# Designing a nanobody against cardiac myosin-binding protein C

Target, a fibronectin type-III domain of human cardiac myosin-binding protein C: EPTHLAVEDVSDTTVSLKWRPPERVGAGGLDGYSVEYCPEGCSEWVAALQGLTEHTSILVKDLPTGARLLFRVRAHNMAGPGAPVTTTEPVTVQEI

Starting nanobody: EVQLVESGGGLVQAGGSLRLSCVASGIILSNDVLAWYRQPPGNERDWVATIGSTTPYYADSVKGRFTVSRDNAKNTLYLQMNSLEPEDTATYYCWDFNNRIWGQGTLVTVSS

The two are predicted to dock like this:
């Protein structure tokens, strides 16, 4: 799984995340990362981007101001998605 | 092309009830994570309720009084509001987490 998932910045409608690559990247190398989010209290995860990103960061746009969200990131390879890393506390979508 | 349209707002006396509807066009709501938010006059937009595929979640201030539901055949999200209080006065918005779009809002005014 990816490591060091952290919130880099928060605005009134955006959340910026950063992480590091997994220690192990199975055979065939890394295809990319998926990012999902979930409202606090809800157990259903929603894609933050379509498909995968090769970057270790993302700016998630158009979020509802004041929402409290959890985020998770998975690395993908030829065998499929790996285990996620999840933010430990909900992120509030509001500029401080 | 793609929009969410709320309706059912209006003026109601304290203790009364209203049912809000949010009808989607240009998208299909089935299996989306949907929510209601409200913005009281002069205040920030607050979360009211969220519904996933089956399980609803509510803000503490509305638990036991409000019920969120969906009718996928009608592509519609509902909010049943009972035992309304003046503090519930707000513009109510529906929200789709999957598509990240807002409705236009419907005003609810609760008189004392």
């Amino acid at each position: 799984e990816p490591t060091h998932l952290a919130v880099e910045d928060v605005s009134d409608t955006t959340v910026s995340l950063k992480w590091r690559p997994p220690e192990r990247v199975g055979a065939g190398g890394l295809d990319g990362y998926s990012v999902e989010y979930c409202p606090e209290g809800c157990s259903e995860w929603v894609a933050a981007l379509q498909g995968l990103t090769e970057h270790t960061s993302i700016l998630v746009k158009d979020l509802p101001t004041g929402a409290r969200l959890l985020f998770r990131v998975r690395a993908h390879n030829m065998a499929g998605p790996g285990a996620p890393v999840t933010t430990t506390e909900p992120v509030t979508v509001q500029e401080i | 092309e793609v929009q969410l349209v709320e309706s059912g707002g209006g003026l109601v006396q304290a203790g009364g009830s209203l049912r809000l509807s949010c009808v989607a066009s240009g998208i299909i709501l089935s299996n989306d994570v949907l929510a209601w938010y409200r913005q009281p006059p002069g205040n920030e937009r607050d979360w009211v309720a969220t519904i996933g595929s089956t399980t609803p979640y509510y803000a503490d201030s509305v638990k036991g009084r409000f019920t969120v539901s969906r009718d996928n055949a009608k592509n519609t999200l509902y909010l049943q509001m009972n035992s309304l209080e003046p503090e519930d006065t707000a513009t109510y918005y529906c929200w789709d987490f999957n598509n990240r779009i807002w409705g236009q809002g419907t005003l609810v005014t609760v008189s004392s």

The site spans the target's strand residues Tyr37, Pro39, Glu44, Val46 and Leu69, with loops around Gly41, Ala48 and Asp62 to Pro64. Numbering is sequential along each chain, not an antibody scheme. Every structure and binding outcome here is computed, and none comes from an assay.

Each variant swaps nanobody residues in the template, the best design so far, and replaces it only by outperforming it.

## CDR3 at the target's Tyr37 and Pro39

Phe97 rests against the target's Tyr37 and Pro39, and its backbone hydrogen-bonds to that tyrosine. What does Phe97Val do?

Result: The variant is a poorer predicted binder. Val97 keeps the backbone bond but trades Pro39 for the target's Val46, while CDR2 loses hydrogen bonds to the target's Glu44. Valine is probably too short to cover this patch.

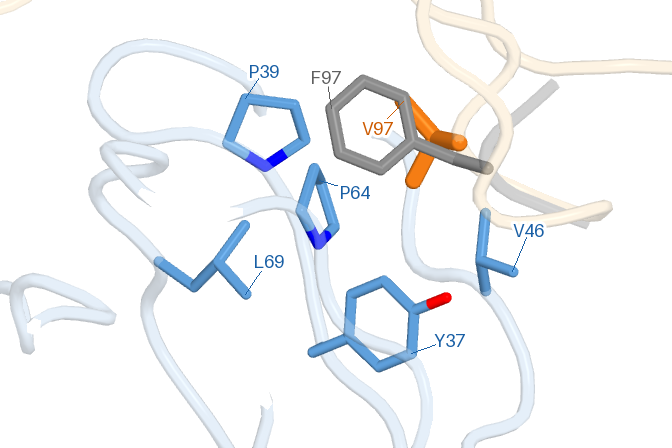
Phe97Val near the target's Tyr37, Pro39 and Val46, with the old side chain gray, the new one orange and target residues blue. Throughout, dashed lines are the polar contacts of just the one model drawn; the text counts only contacts that most of the models share.

How does Phe97Trp fare against the same tyrosine and proline?

Result: It outperforms in silico and becomes the template. Trp97 keeps the old contacts and also reaches the target's Pro64, Ala67 and Leu69. Its double ring likely buries more nonpolar surface.

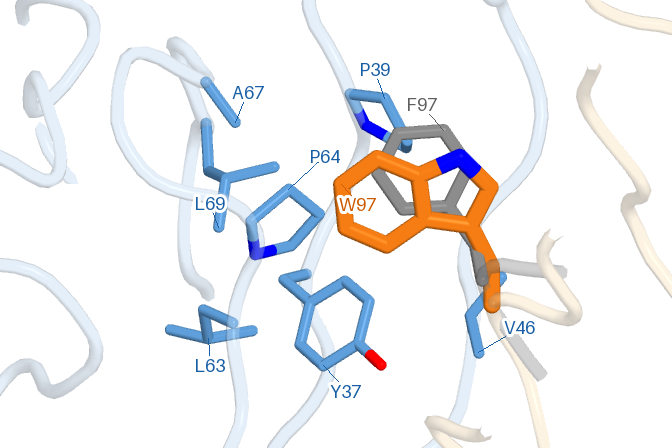
Phe97Trp with the target's Tyr37, Pro39, Pro64, Ala67 and Leu69.

## The target's Gly41 and Asp62 loops

In CDR2, Tyr57 lies against the target's Gly41 and Cys42. What follows from Tyr57Arg?

Result: This is a poorer predicted binder. Arg57 touches Gly41 but no longer Cys42. A flexible, charged side chain may sit less well on these small, uncharged residues.

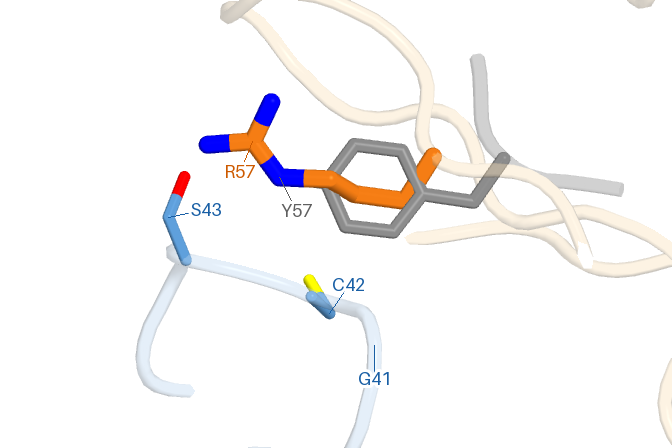
Tyr57Arg beside the target's Gly41, Cys42 and Ser43.

In CDR3, Trp95 covers the target's Pro64. Arg100 hydrogen-bonds to the target's Tyr37 and the backbone of Ala48 and Lys61, and touches Asp62 and Leu63. What about Trp95Tyr + Arg100Lys?

Result: The pair underperforms in silico. Tyr95 stays on Pro64 and adds a bond to the Asp62 backbone, but Lys100 keeps only the Ala48 bond and leans on the target's Val60. The thinner network may matter, though either swap could be responsible.

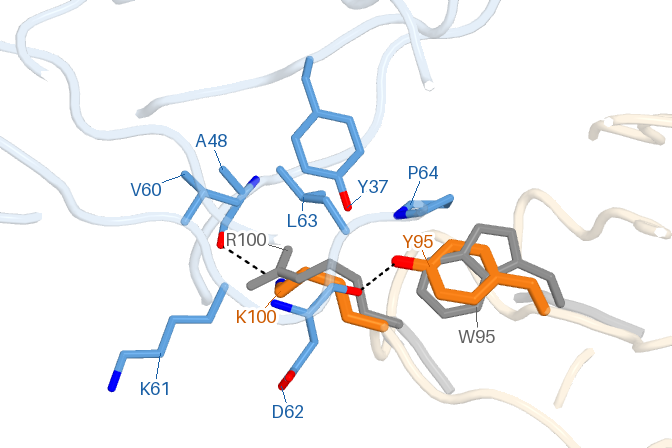
Trp95Tyr + Arg100Lys with the target's Tyr37, Ala48, Lys61, Asp62 and Pro64.

Ser53 bonds to the target's Glu44 through both backbone and side chain, while Tyr57 lies on Gly41 and Cys42. How does Ser53Glu + Tyr57Ile compare?

Result: It is a better predicted binder, and both swaps enter the template. Glu53 keeps only the backbone bond, Ile57 retains both loop contacts, and the nanobody's Thr54 now presses against Glu44. CDR2 may fit more snugly, but neither swap can be credited separately.

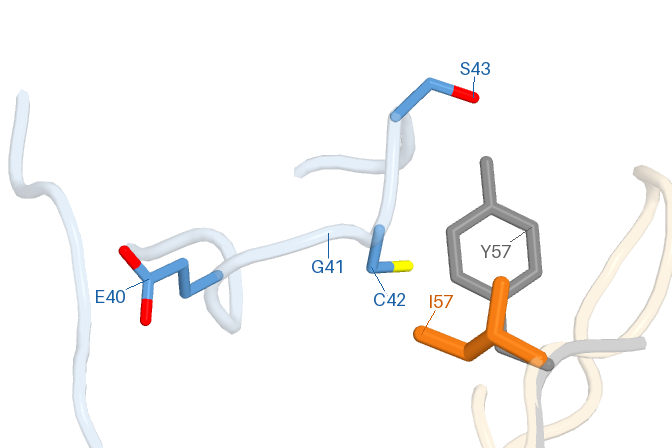
Tyr57Ile beside the target's Glu40, Gly41, Cys42 and Ser43.

## Position 100 and the surrounding contacts

Gly52 in CDR2 only grazes the target's Glu44, while Arg100 links the target's Tyr37, Ala48 and Lys61. What happens with Gly52Val + Arg100Asn?

Result: The variant underperforms heavily in silico and yields no reliable bound structure. Asparagine may be too short for arginine's bonds, or valine may crowd CDR2.

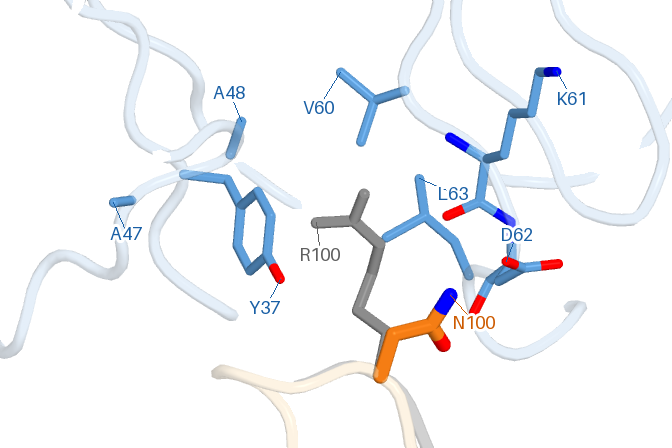
Arg100Asn, laid onto the template's pose, near the target's Tyr37, Ala48 and Lys61.

Val33 in CDR1 touches the target's Glu44 and Val46. What comes of changing it along with the hydrogen-bonding arginine, in Val33Gly + Arg100Leu?

Result: A much poorer predicted binder emerges, its placement uncertain. Glycine has no side chain to pack and leucine's cannot hydrogen-bond, so either could contribute.

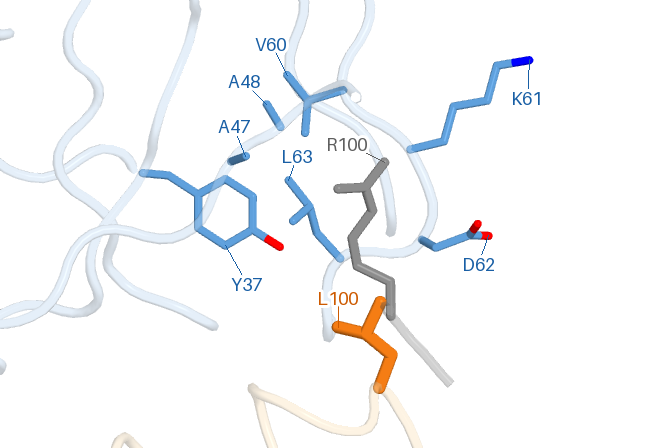
Arg100Leu near the target's Tyr37, Ala48, Lys61 and Asp62.

Besides its hydrogen bonds, Arg100 lies along the target's Asp62 and Leu63. What is the effect of Arg100Pro?

Result: In silico it underperforms by a wide margin, without a dependable binding mode. Proline donates no hydrogen bonds and may also distort CDR3.

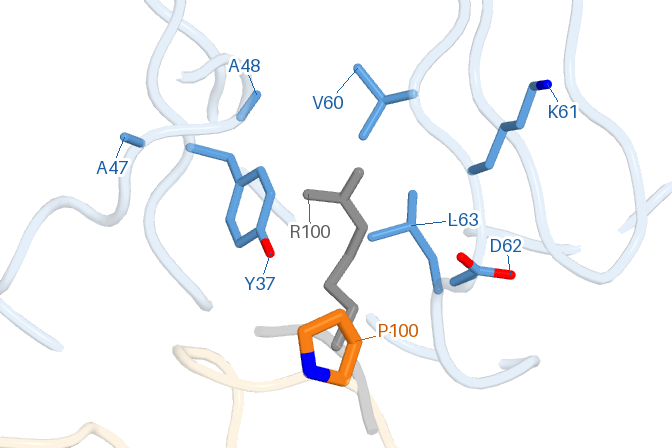
Arg100Pro near the target's Tyr37, Ala48, Lys61 and Asp62.

Arg100 carries a positive charge beside the target's Asp62. Where does Arg100Lys alone lead?

Result: It is a far poorer predicted binder. Lys100 still touches the target's Tyr37 and Asp62 but bonds only to the Lys61 backbone. Charge seems insufficient: arginine's flat guanidinium group can bridge several partners that lysine's single amine does not span here.

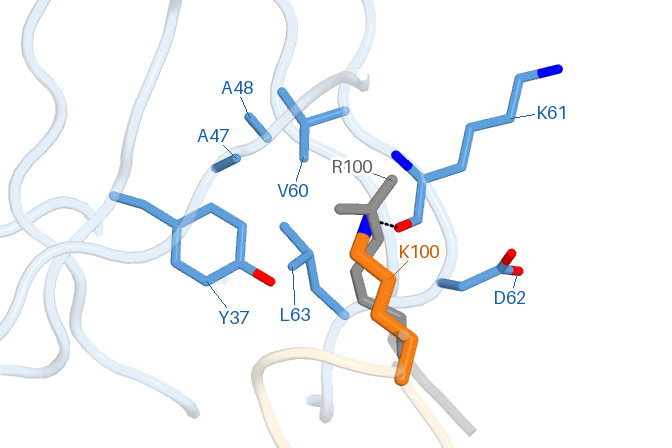
Arg100Lys with the target's Tyr37, Ala48, Lys61 and Asp62.

## The target's Pro64 and Glu44 surfaces

Trp97 spans the target's Tyr37, Pro39, Pro64 and Leu69, and neighboring Asn98 touches Val46. How does Trp97Tyr + Asn98Arg do?

Result: The combination underperforms sharply in silico. Both new residues touch Val46, but Tyr97 misses Pro64 and Leu69, and Arg100 loses its bond to the target's Tyr37. The smaller ring is a plausible cause, though Arg98 may share the blame.

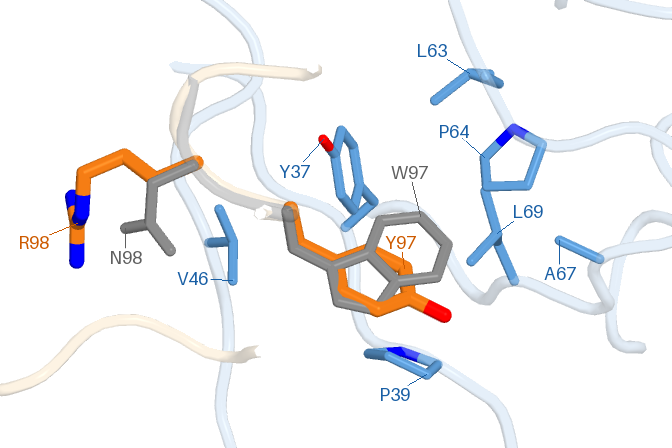
Trp97Tyr + Asn98Arg with the target's Tyr37, Pro39, Val46, Pro64 and Leu69.

Glu53 bonds through its backbone to the target's Glu44, and Trp95 rests on Pro64. What does Glu53Arg + Trp95Phe bring?

Result: Predicted binding is about level, so the template stays. Both contacts persist. Unless the swaps offset each other, charge matters little at 53 and a single aromatic ring suffices at 95.

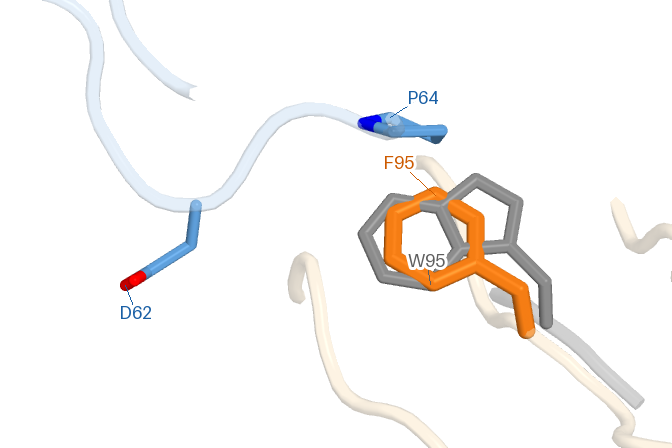
Trp95Phe beside the target's Asp62 and Pro64.

With Trp95 still on the target's Pro64, what about Trp95Leu?

Result: This one is a much poorer predicted binder. Leu95 touches Pro64, but the nanobody's own Tyr37 loses that proline and Arg100 loses the target's Leu63. A flat aromatic face probably suits proline better and supports the neighboring contacts.

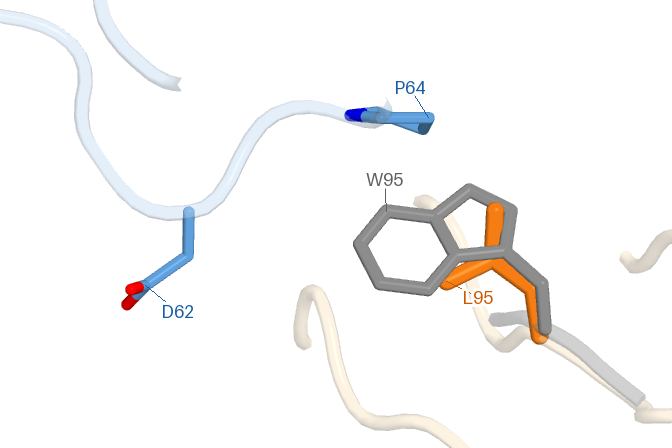
Trp95Leu beside the target's Asp62 and Pro64.

Gly52 skims the target's Glu44, and Arg100 holds the target's Tyr37, Ala48 and Lys61. How does Gly52Pro + Arg100Tyr turn out?

Result: It underperforms severely in silico, with no trustworthy pose to inspect. Tyrosine probably cannot reproduce arginine's bonds, and proline may strain CDR2.

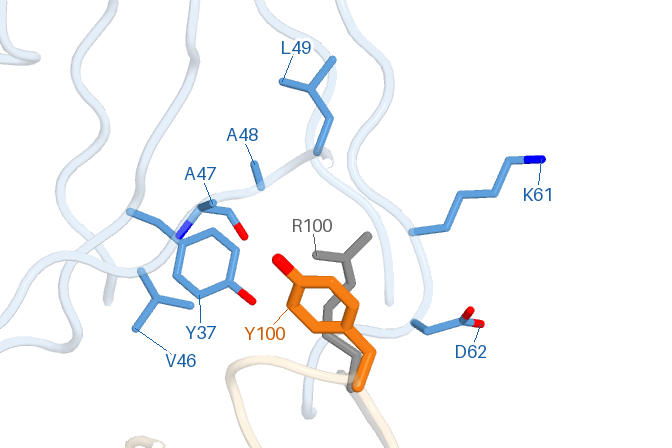
Arg100Tyr, laid onto the template's pose, near the target's Tyr37, Ala48, Lys61 and Asp62.

Gly52 makes little contact with the target's Glu44, whereas Trp97 stretches from the target's Tyr37 to Leu69. What happens with Gly52His + Trp97Tyr?

Result: The variant is a poorer predicted binder. His52 meets Glu44, but the nanobody's Glu53 and Thr54 lose their hydrogen bonds to it, and Tyr97 falls short of Leu69. Crowding in CDR2 and reduced coverage at 97 may both count.

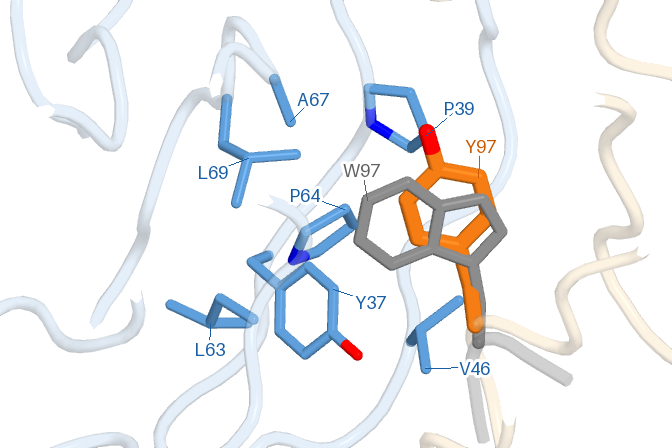
Trp97Tyr with the target's Tyr37, Pro39, Pro64 and Leu69.

Thr54 packs against the target's Glu44 and bonds to it through backbone and side chain. What does Thr54Ile do?

Result: It performs about the same in silico and is not kept. Ile54 preserves the backbone bond and the packing, suggesting that the hydroxyl is dispensable.

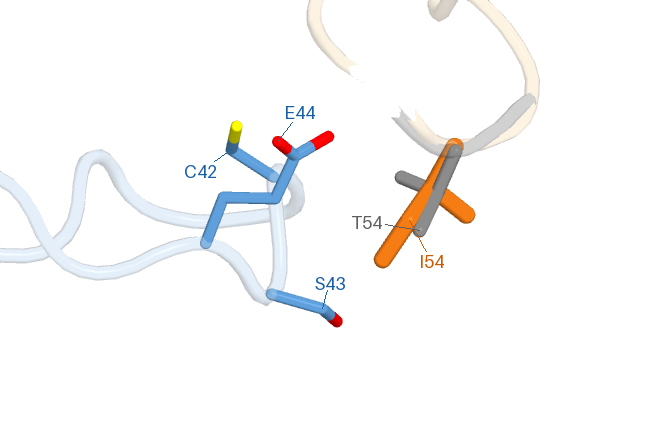
Thr54Ile beside the target's Cys42, Ser43 and Glu44.

## The target's Ala48 and Lys61 backbone

Arg100 bonds to the backbone of both these residues and to the target's Tyr37. How does Arg100Ile compare?

Result: It is a far poorer predicted binder. Ile100 touches only the target's Asp62, and CDR2 loses contacts with Glu44 and Cys42. Nonpolar bulk apparently cannot replace the hydrogen bonds.

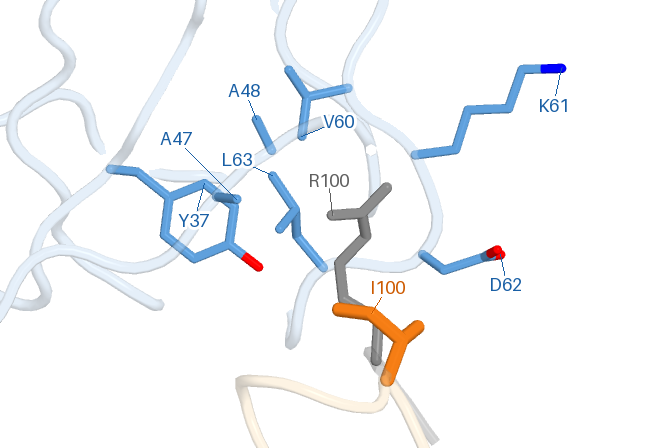
Arg100Ile with the target's Tyr37, Ala48, Lys61 and Asp62.

## What this target wants

The best design carries Ser53Glu + Tyr57Ile + Phe97Trp. It is a far better predicted binder than the start, with a confidently modelled interface.

Its sequence: EVQLVESGGGLVQAGGSLRLSCVASGIILSNDVLAWYRQPPGNERDWVATIGETTPIYADSVKGRFTVSRDNAKNTLYLQMNSLEPEDTATYYCWDWNNRIWGQGTLVTVSS

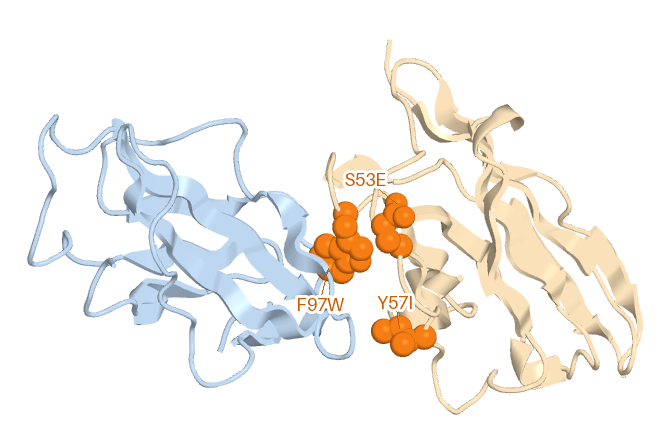
The final complex, with the target pale blue, the nanobody pale orange and side chains that differ from the start as orange spheres.

The predictions favor three CDR3 anchors. Position 100 wants arginine, bonded to the target's Tyr37 and the Ala48 and Lys61 backbone; every variant replacing it, even with lysine, underperforms in silico. Position 97 wants tryptophan, covering the target's Tyr37, Pro39, Pro64 and Leu69. Position 95 wants an aromatic ring on Pro64, which the nanobody's framework Tyr37 and Trp102 also touch.

CDR2 appears more forgiving. Positions 53 and 54 accept different side chains while their backbone bonds to the target's Glu44 persist, and an uncharged residue such as Ile57 suits the target's Gly41 and Cys42.

The predictions argue against smaller residues at 97, leucine at 95 and arginine at 57. Keeping Val33, Gly52 and Asn98 is the cautious choice, although their replacements appear only alongside other swaps.